Designing a minibinder against a viral ferrochelatase

The target is ferrochelatase from Ahtivirus sagseatwo.

Target sequence: MTYAISGYDFLPSLLDEREVSYLGAILNKEFESRTAAWDEGRGMTKMIYKPPCAEVYYHRVQYFLNSYLRTDLLETYWFCTRYYNKSFMAAHTDRNACEVSVSLNITQDQPWELQLLDRFGAKQKFETLPGDAVLYSGIDLEHWRTPYQGEQYTQLFFHYVRSTGPYNREQGDEGPADYGV

Starting binder: EEVIHSRKHSADNATLEAFLAAFRSLFSADRDSLDDGDDGVSIEEFNRAFEAAFEDVREKVDEDDDDN

Every structure and every effect on binding described here comes from computation, and none from experiment.

Q: Does the binder double mutation R7H/F27D leave predicted binding unchanged?

A: No, it falls sharply, and no reliable pose emerges. The binder's loop residue R7 forms a salt bridge with target D132 and hydrogen bonds to S13 and the P130 backbone. F27, in the first helix, rests against target E19, Y57 and R60. Histidine is shorter than arginine and mostly neutral, while aspartate brings negative charge near E19, so either could be responsible.

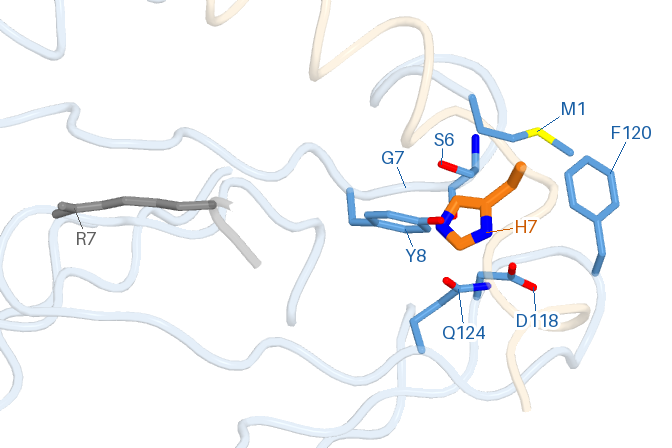
R7H is overlaid on the starting pose near target Y8, D118 and F120, with the old side chain gray, the new one orange and target residues blue. Here and below, any dashes link polar atoms that lie close in one sampled model; only those that persist from model to model count as bonds in the text.

Q: Is the modelled effect of F27M on affinity enhancing, neutral or detrimental?

A: Enhancing. Methionine keeps the packing against target Y57 and R60 and gives up the contact with E19. A flexible nonpolar chain may fit here more easily than a rigid ring. F27M enters the working design.

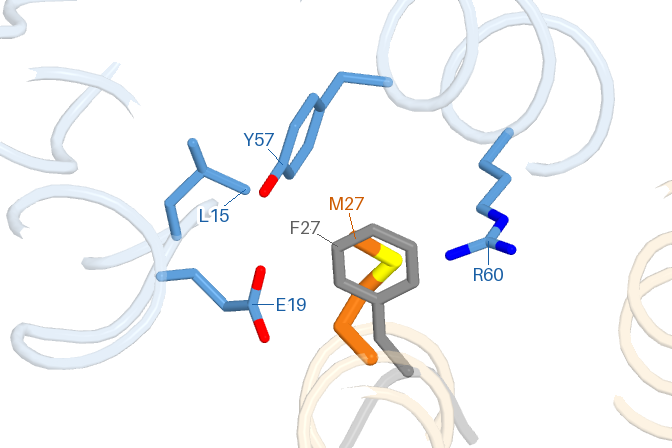
F27M is shown with target L15, E19, Y57 and R60.

Q: Would swapping the working design for its V3I/R24Q variant improve our candidate?

A: No, the prediction is a large setback, with no dependable pose. Binder V3 sits in a strand and pairs with target K125 through the backbone, which isoleucine could also do. R24, in the first helix, hydrogen bonds to the backbone of target P12 and S13. The shorter, neutral glutamine may miss those bonds, though neither mutation is tested alone.

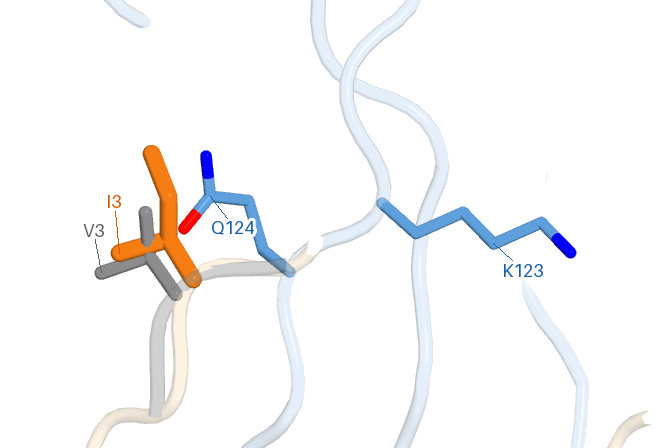
V3I is shown beside target K123 and Q124.

Q: If the working design acquires F23V/E51R, which way does predicted binding move?

A: Steeply downward, and the binder's placement becomes uncertain. F23, in the first helix, fills a patch formed by target L14, R60, V61 and F64, while E51, in the second, leans on target Y63. Valine probably leaves much of that patch empty, but the charge reversal at 51 prevents a clean attribution.

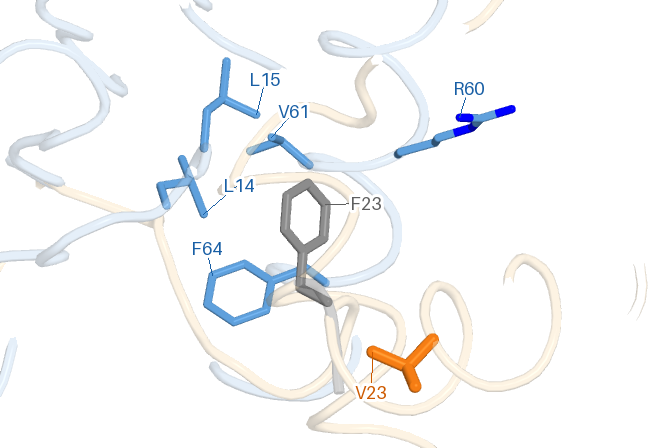
F23V is overlaid on the working design's pose among target L14, R60, V61 and F64.

Q: I4F/R24E/F46H would impair recognition of the target. True?

A: True in the model, and severely, with no trustworthy pose left. Binder strand residue I4 lies against target K125, and second-helix F46 against target R60. Glutamate at 24 cannot donate the hydrogen bonds that arginine offers the target backbone. That is a plausible cause, although a bulkier residue at 4 or a more polar one at 46 could contribute.

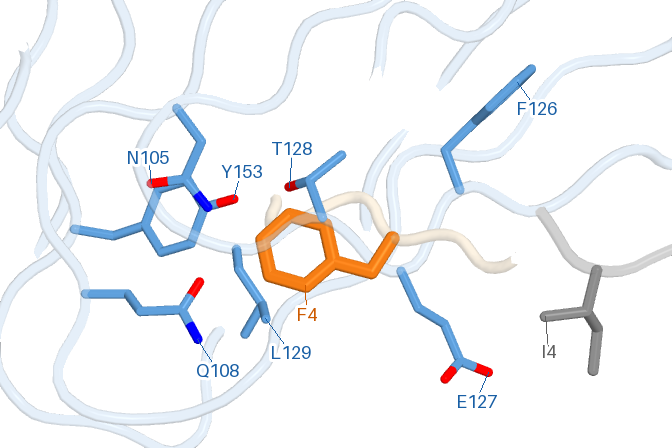
I4F is overlaid on the working design's pose near target F126, E127 and L129.

Q: Does D30W leave computed binding where it is?

A: No, it drops a long way, and the model cannot settle on a pose. Binder D30, in the first helix, forms a salt bridge with target R60. Tryptophan removes that charge pairing, which may matter in this version of the binder.

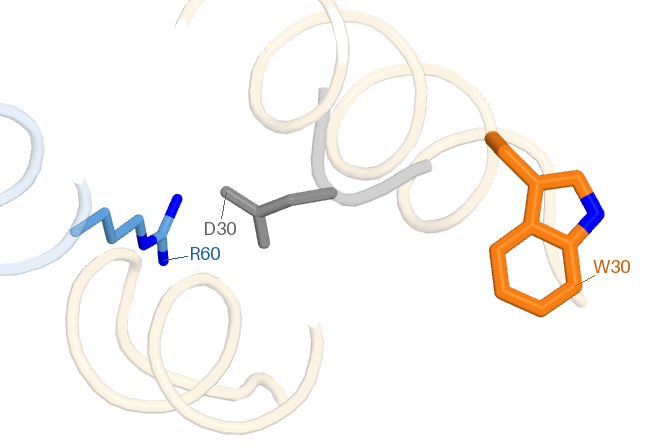
D30W is overlaid on the working design's pose next to target R60.

Q: How should we classify T15I/F23M for predicted affinity: enhancing, neutral or detrimental?

A: Strongly detrimental. Both lie in the binder's first helix. T15 only grazes target Y68, and isoleucine makes no lasting contact. Methionine at 23 still reaches target L14 and F64 but loses R60 and V61. Together with the valine variant, this suggests that the patch needs a broad ring.

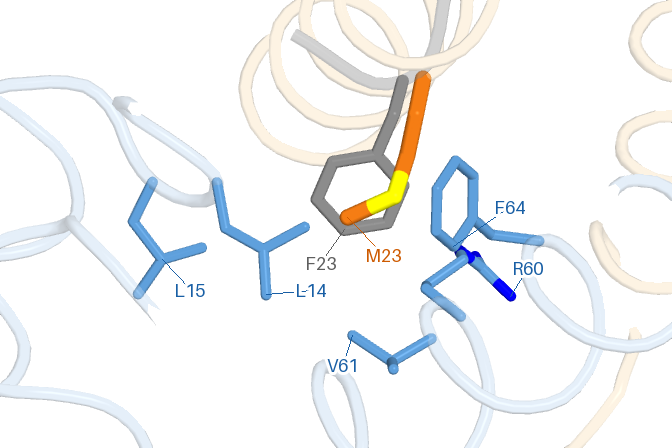
F23M is shown with target L14, R60, V61 and F64.

Q: Would trading the working design for S10A/D30W/V41K give us a better candidate?

A: Yes, a predicted improvement. In the binder's loops, A10 touches target F10 just as serine does, and position 41 stays clear of the target with either residue. W30 replaces the salt bridge with packing on target V56 and R60, as suits a large, flat ring. Yet D30W alone fares badly, so its effect seems to depend on its companions, in a way the contacts do not reveal. All three are carried forward.

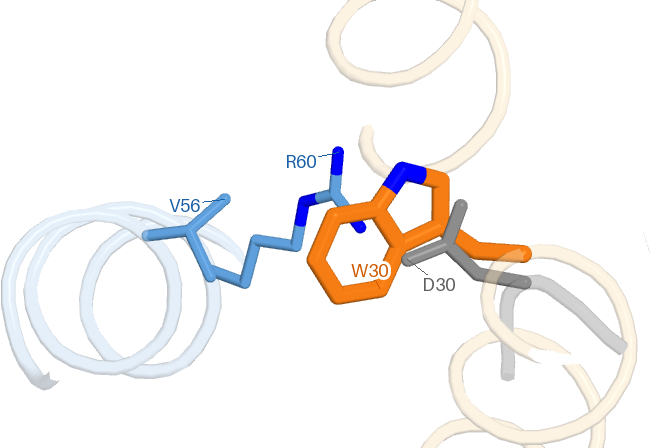
D30W is shown with target V56 and R60.

Q: Suppose the working design gains N47D. Where does modelled binding go?

A: Far downward, without a reliable pose. Binder N47, in the second helix, hydrogen bonds to target R60 and Y63. Aspartate would seem a natural partner for R60, so those contacts do not account for the result.

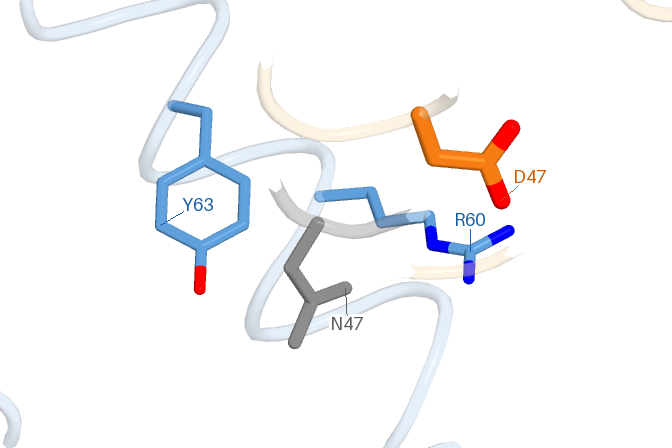
N47D is overlaid on the working design's pose beside target R60 and Y63.

Q: True or false: E17Q/R31L would impair recognition?

A: True, recognition is predicted to weaken. Both are first-helix mutations, and binder position 17 has no steady contact before or after. Leucine at 31 keeps the packing on target R18, E19 and Y22, but loses arginine's salt bridge to E19 and hydrogen bond to Y57. Those polar losses are the likelier cause.

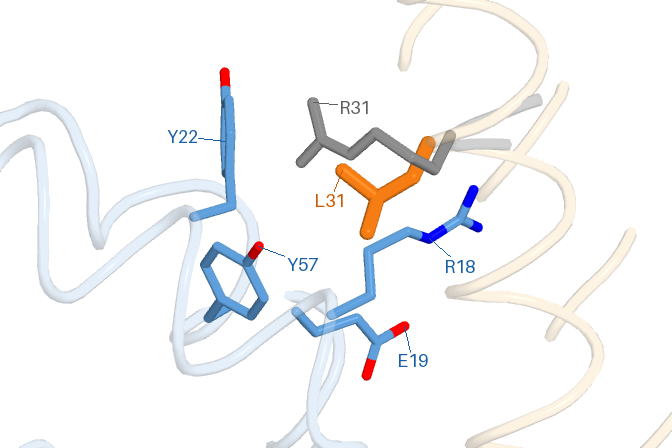
R31L is shown with target R18, E19, Y22 and Y57.

Q: Does R7H by itself leave predicted binding intact?

A: No, it falls sharply, and the pose is again uncertain. This time the loss belongs to binder position 7 alone. Arginine's length and charge probably let it tie together target S13, P130 and D132 while lying against L129, which histidine is poorly built to do.

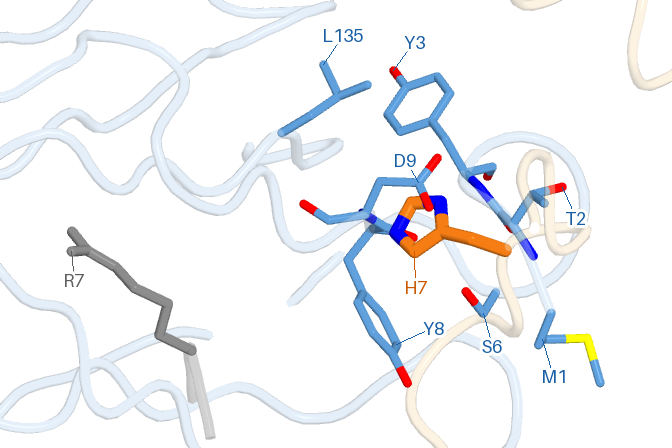
R7H is overlaid on the working design's pose near target Y3, Y8 and D9.

Q: Is R7E/F19L/R58N expected to be enhancing, neutral or detrimental for affinity?

A: Heavily detrimental. Binder E7 holds no steady contact, as might be expected of an acid near target D132. In the first helix, L19 keeps target F64 and Y68 but loses S67. In the second, N58 merely brushes target R70 and lacks arginine's hydrogen bonds to the S67 and Y68 backbone. Binder E2 also loses its salt bridge to target K125. Fresh packing from binder I43, F46 and F50 apparently cannot compensate.

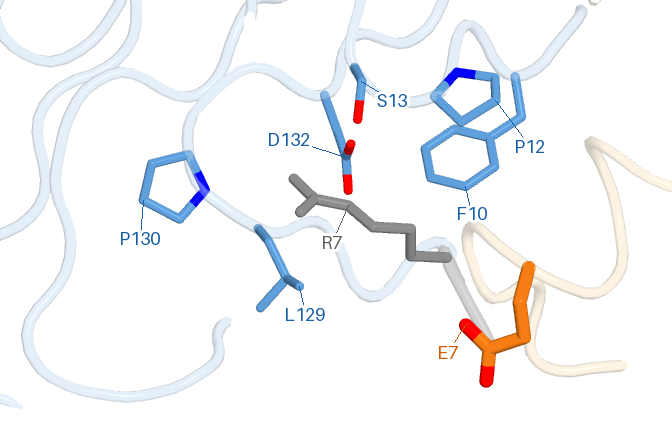
R7E is shown with target S13, L129, P130 and D132.

Q: Would replacing the working design with N47D/E51R be a step forward?

A: Yes, the model calls it an improvement, and both mutations are kept. Binder D47 forms a salt bridge with target R60 and retains the hydrogen bond to Y63. R51 adds its own hydrogen bond to Y63, although binder F54 loses touch with target S67. Positions 47 and 51 are one helical turn apart, so N47D alone may fail by putting two acids side by side, a repulsion that E51R would remove.

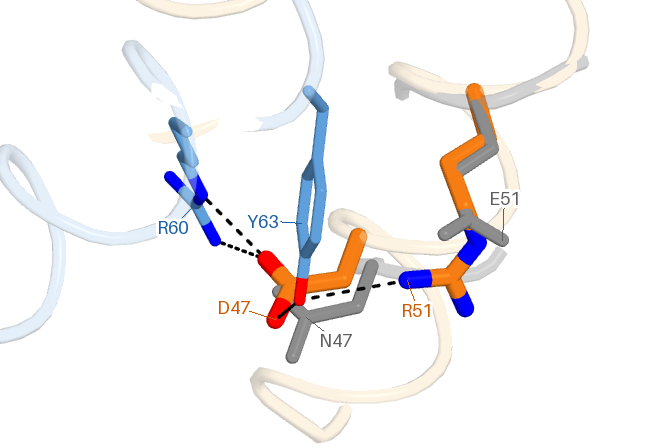
N47D and E51R are shown with target R60 and Y63.

Q: If the working design now takes R31L alone, which way does computed binding move?

A: Downward. Leucine still packs on target R18, E19 and Y22, removes a like-charge pairing with R18 and gains a backbone hydrogen bond to it. Binder F54 gains one to target S67. The E19 salt bridge and Y57 hydrogen bond disappear, however, and they seem to be worth more.

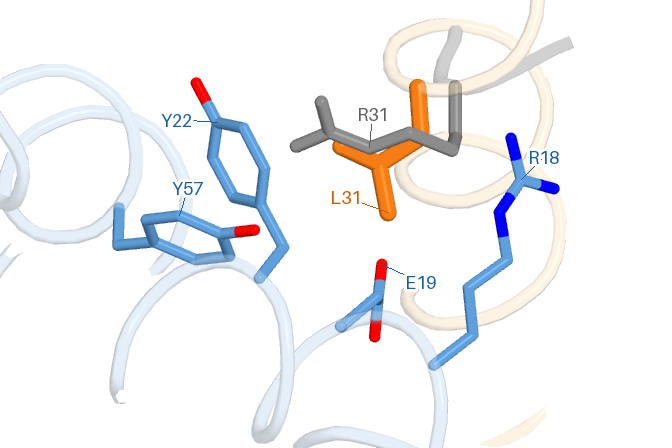
R31L is shown among target R18, E19, Y22 and Y57.

Q: E55R would impair recognition of the target. True?

A: Not true; predicted recognition stays about level. Binder position 55, in the second helix, only skims target S67 with either residue, so its charge probably matters little. The working design keeps E55.

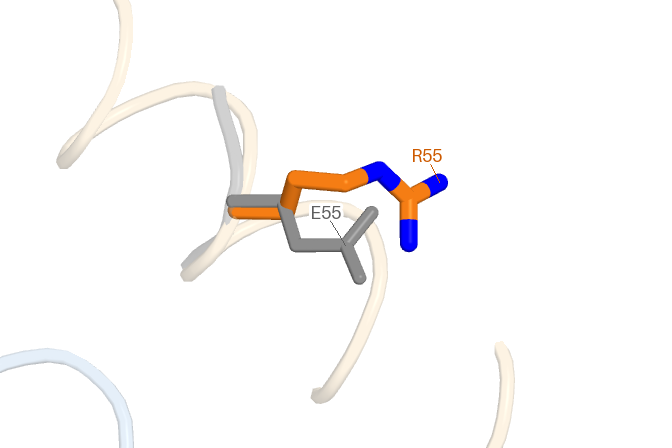
E55R is shown with no target residue close enough to draw.

Q: Does F19L/S25G/F50I leave modelled binding unchanged?

A: No, it drops greatly. Binder L19 still meets target F64, S67 and Y68, but I50 loses phenylalanine's packing on R60 and only brushes Y63, F64 and S67. Position 25 makes no steady contact, though glycine may loosen the first helix. Binder R31 loses target Y22 and Y57, while M27 and I43 move against R60. The interface seems to shift, and no single mutation can be blamed.

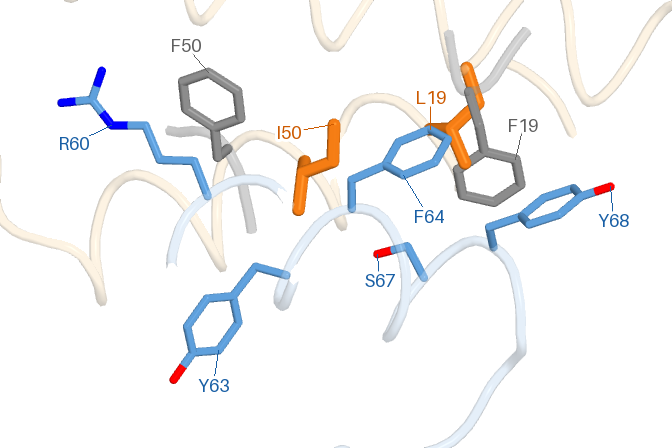
F19L and F50I are shown with target R60, Y63, F64, S67 and Y68.

The best design overall carries S10A/F27M/D30W/V41K/N47D/E51R. It is predicted to bind far better than the starting binder, with a confidently modelled interface.

Final binder: EEVIHSRKHAADNATLEAFLAAFRSLMSAWRDSLDDGDDGKSIEEFDRAFRAAFEDVREKVDEDDDDN

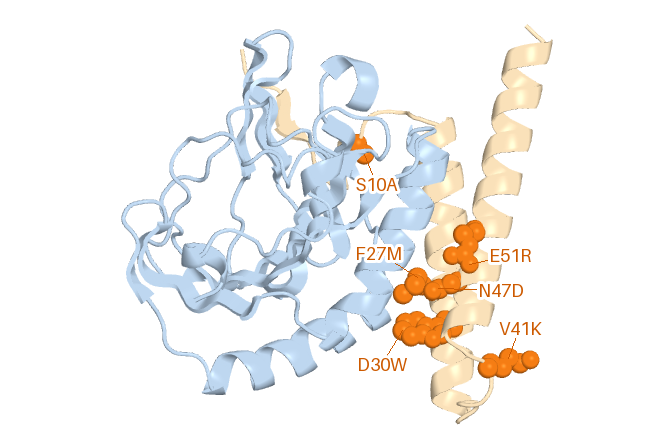
The final complex shows the target in pale blue and the binder in pale orange, with mutated side chains as orange spheres.

So what does this target want? The predictions favor a binder strand, around V3 and H5, that pairs with the backbone of target K123, K125 and E127. Beside it, first-helix L16, F19, L20 and F23 cover a nonpolar surface that includes target L11, L14, F64 and Y68. Binder position 27 does better with methionine than with phenylalanine.

Around that core, the predictions favor long, charged side chains. The evidence is clearest for binder R7, reaching target D132, and R31, reaching target E19 and Y57. R24 and R58, which bond to the target backbone, also look worth keeping, though they are changed only in combinations. Near target R60 and Y63, the favored arrangement is D47 paired with R51, plus W30 in the company of A10 and K41.

The predictions argue against replacing those arginines, shrinking the rings at binder positions 19, 23 and 50, and introducing D30W or N47D without the mutations that accompany them in the final design.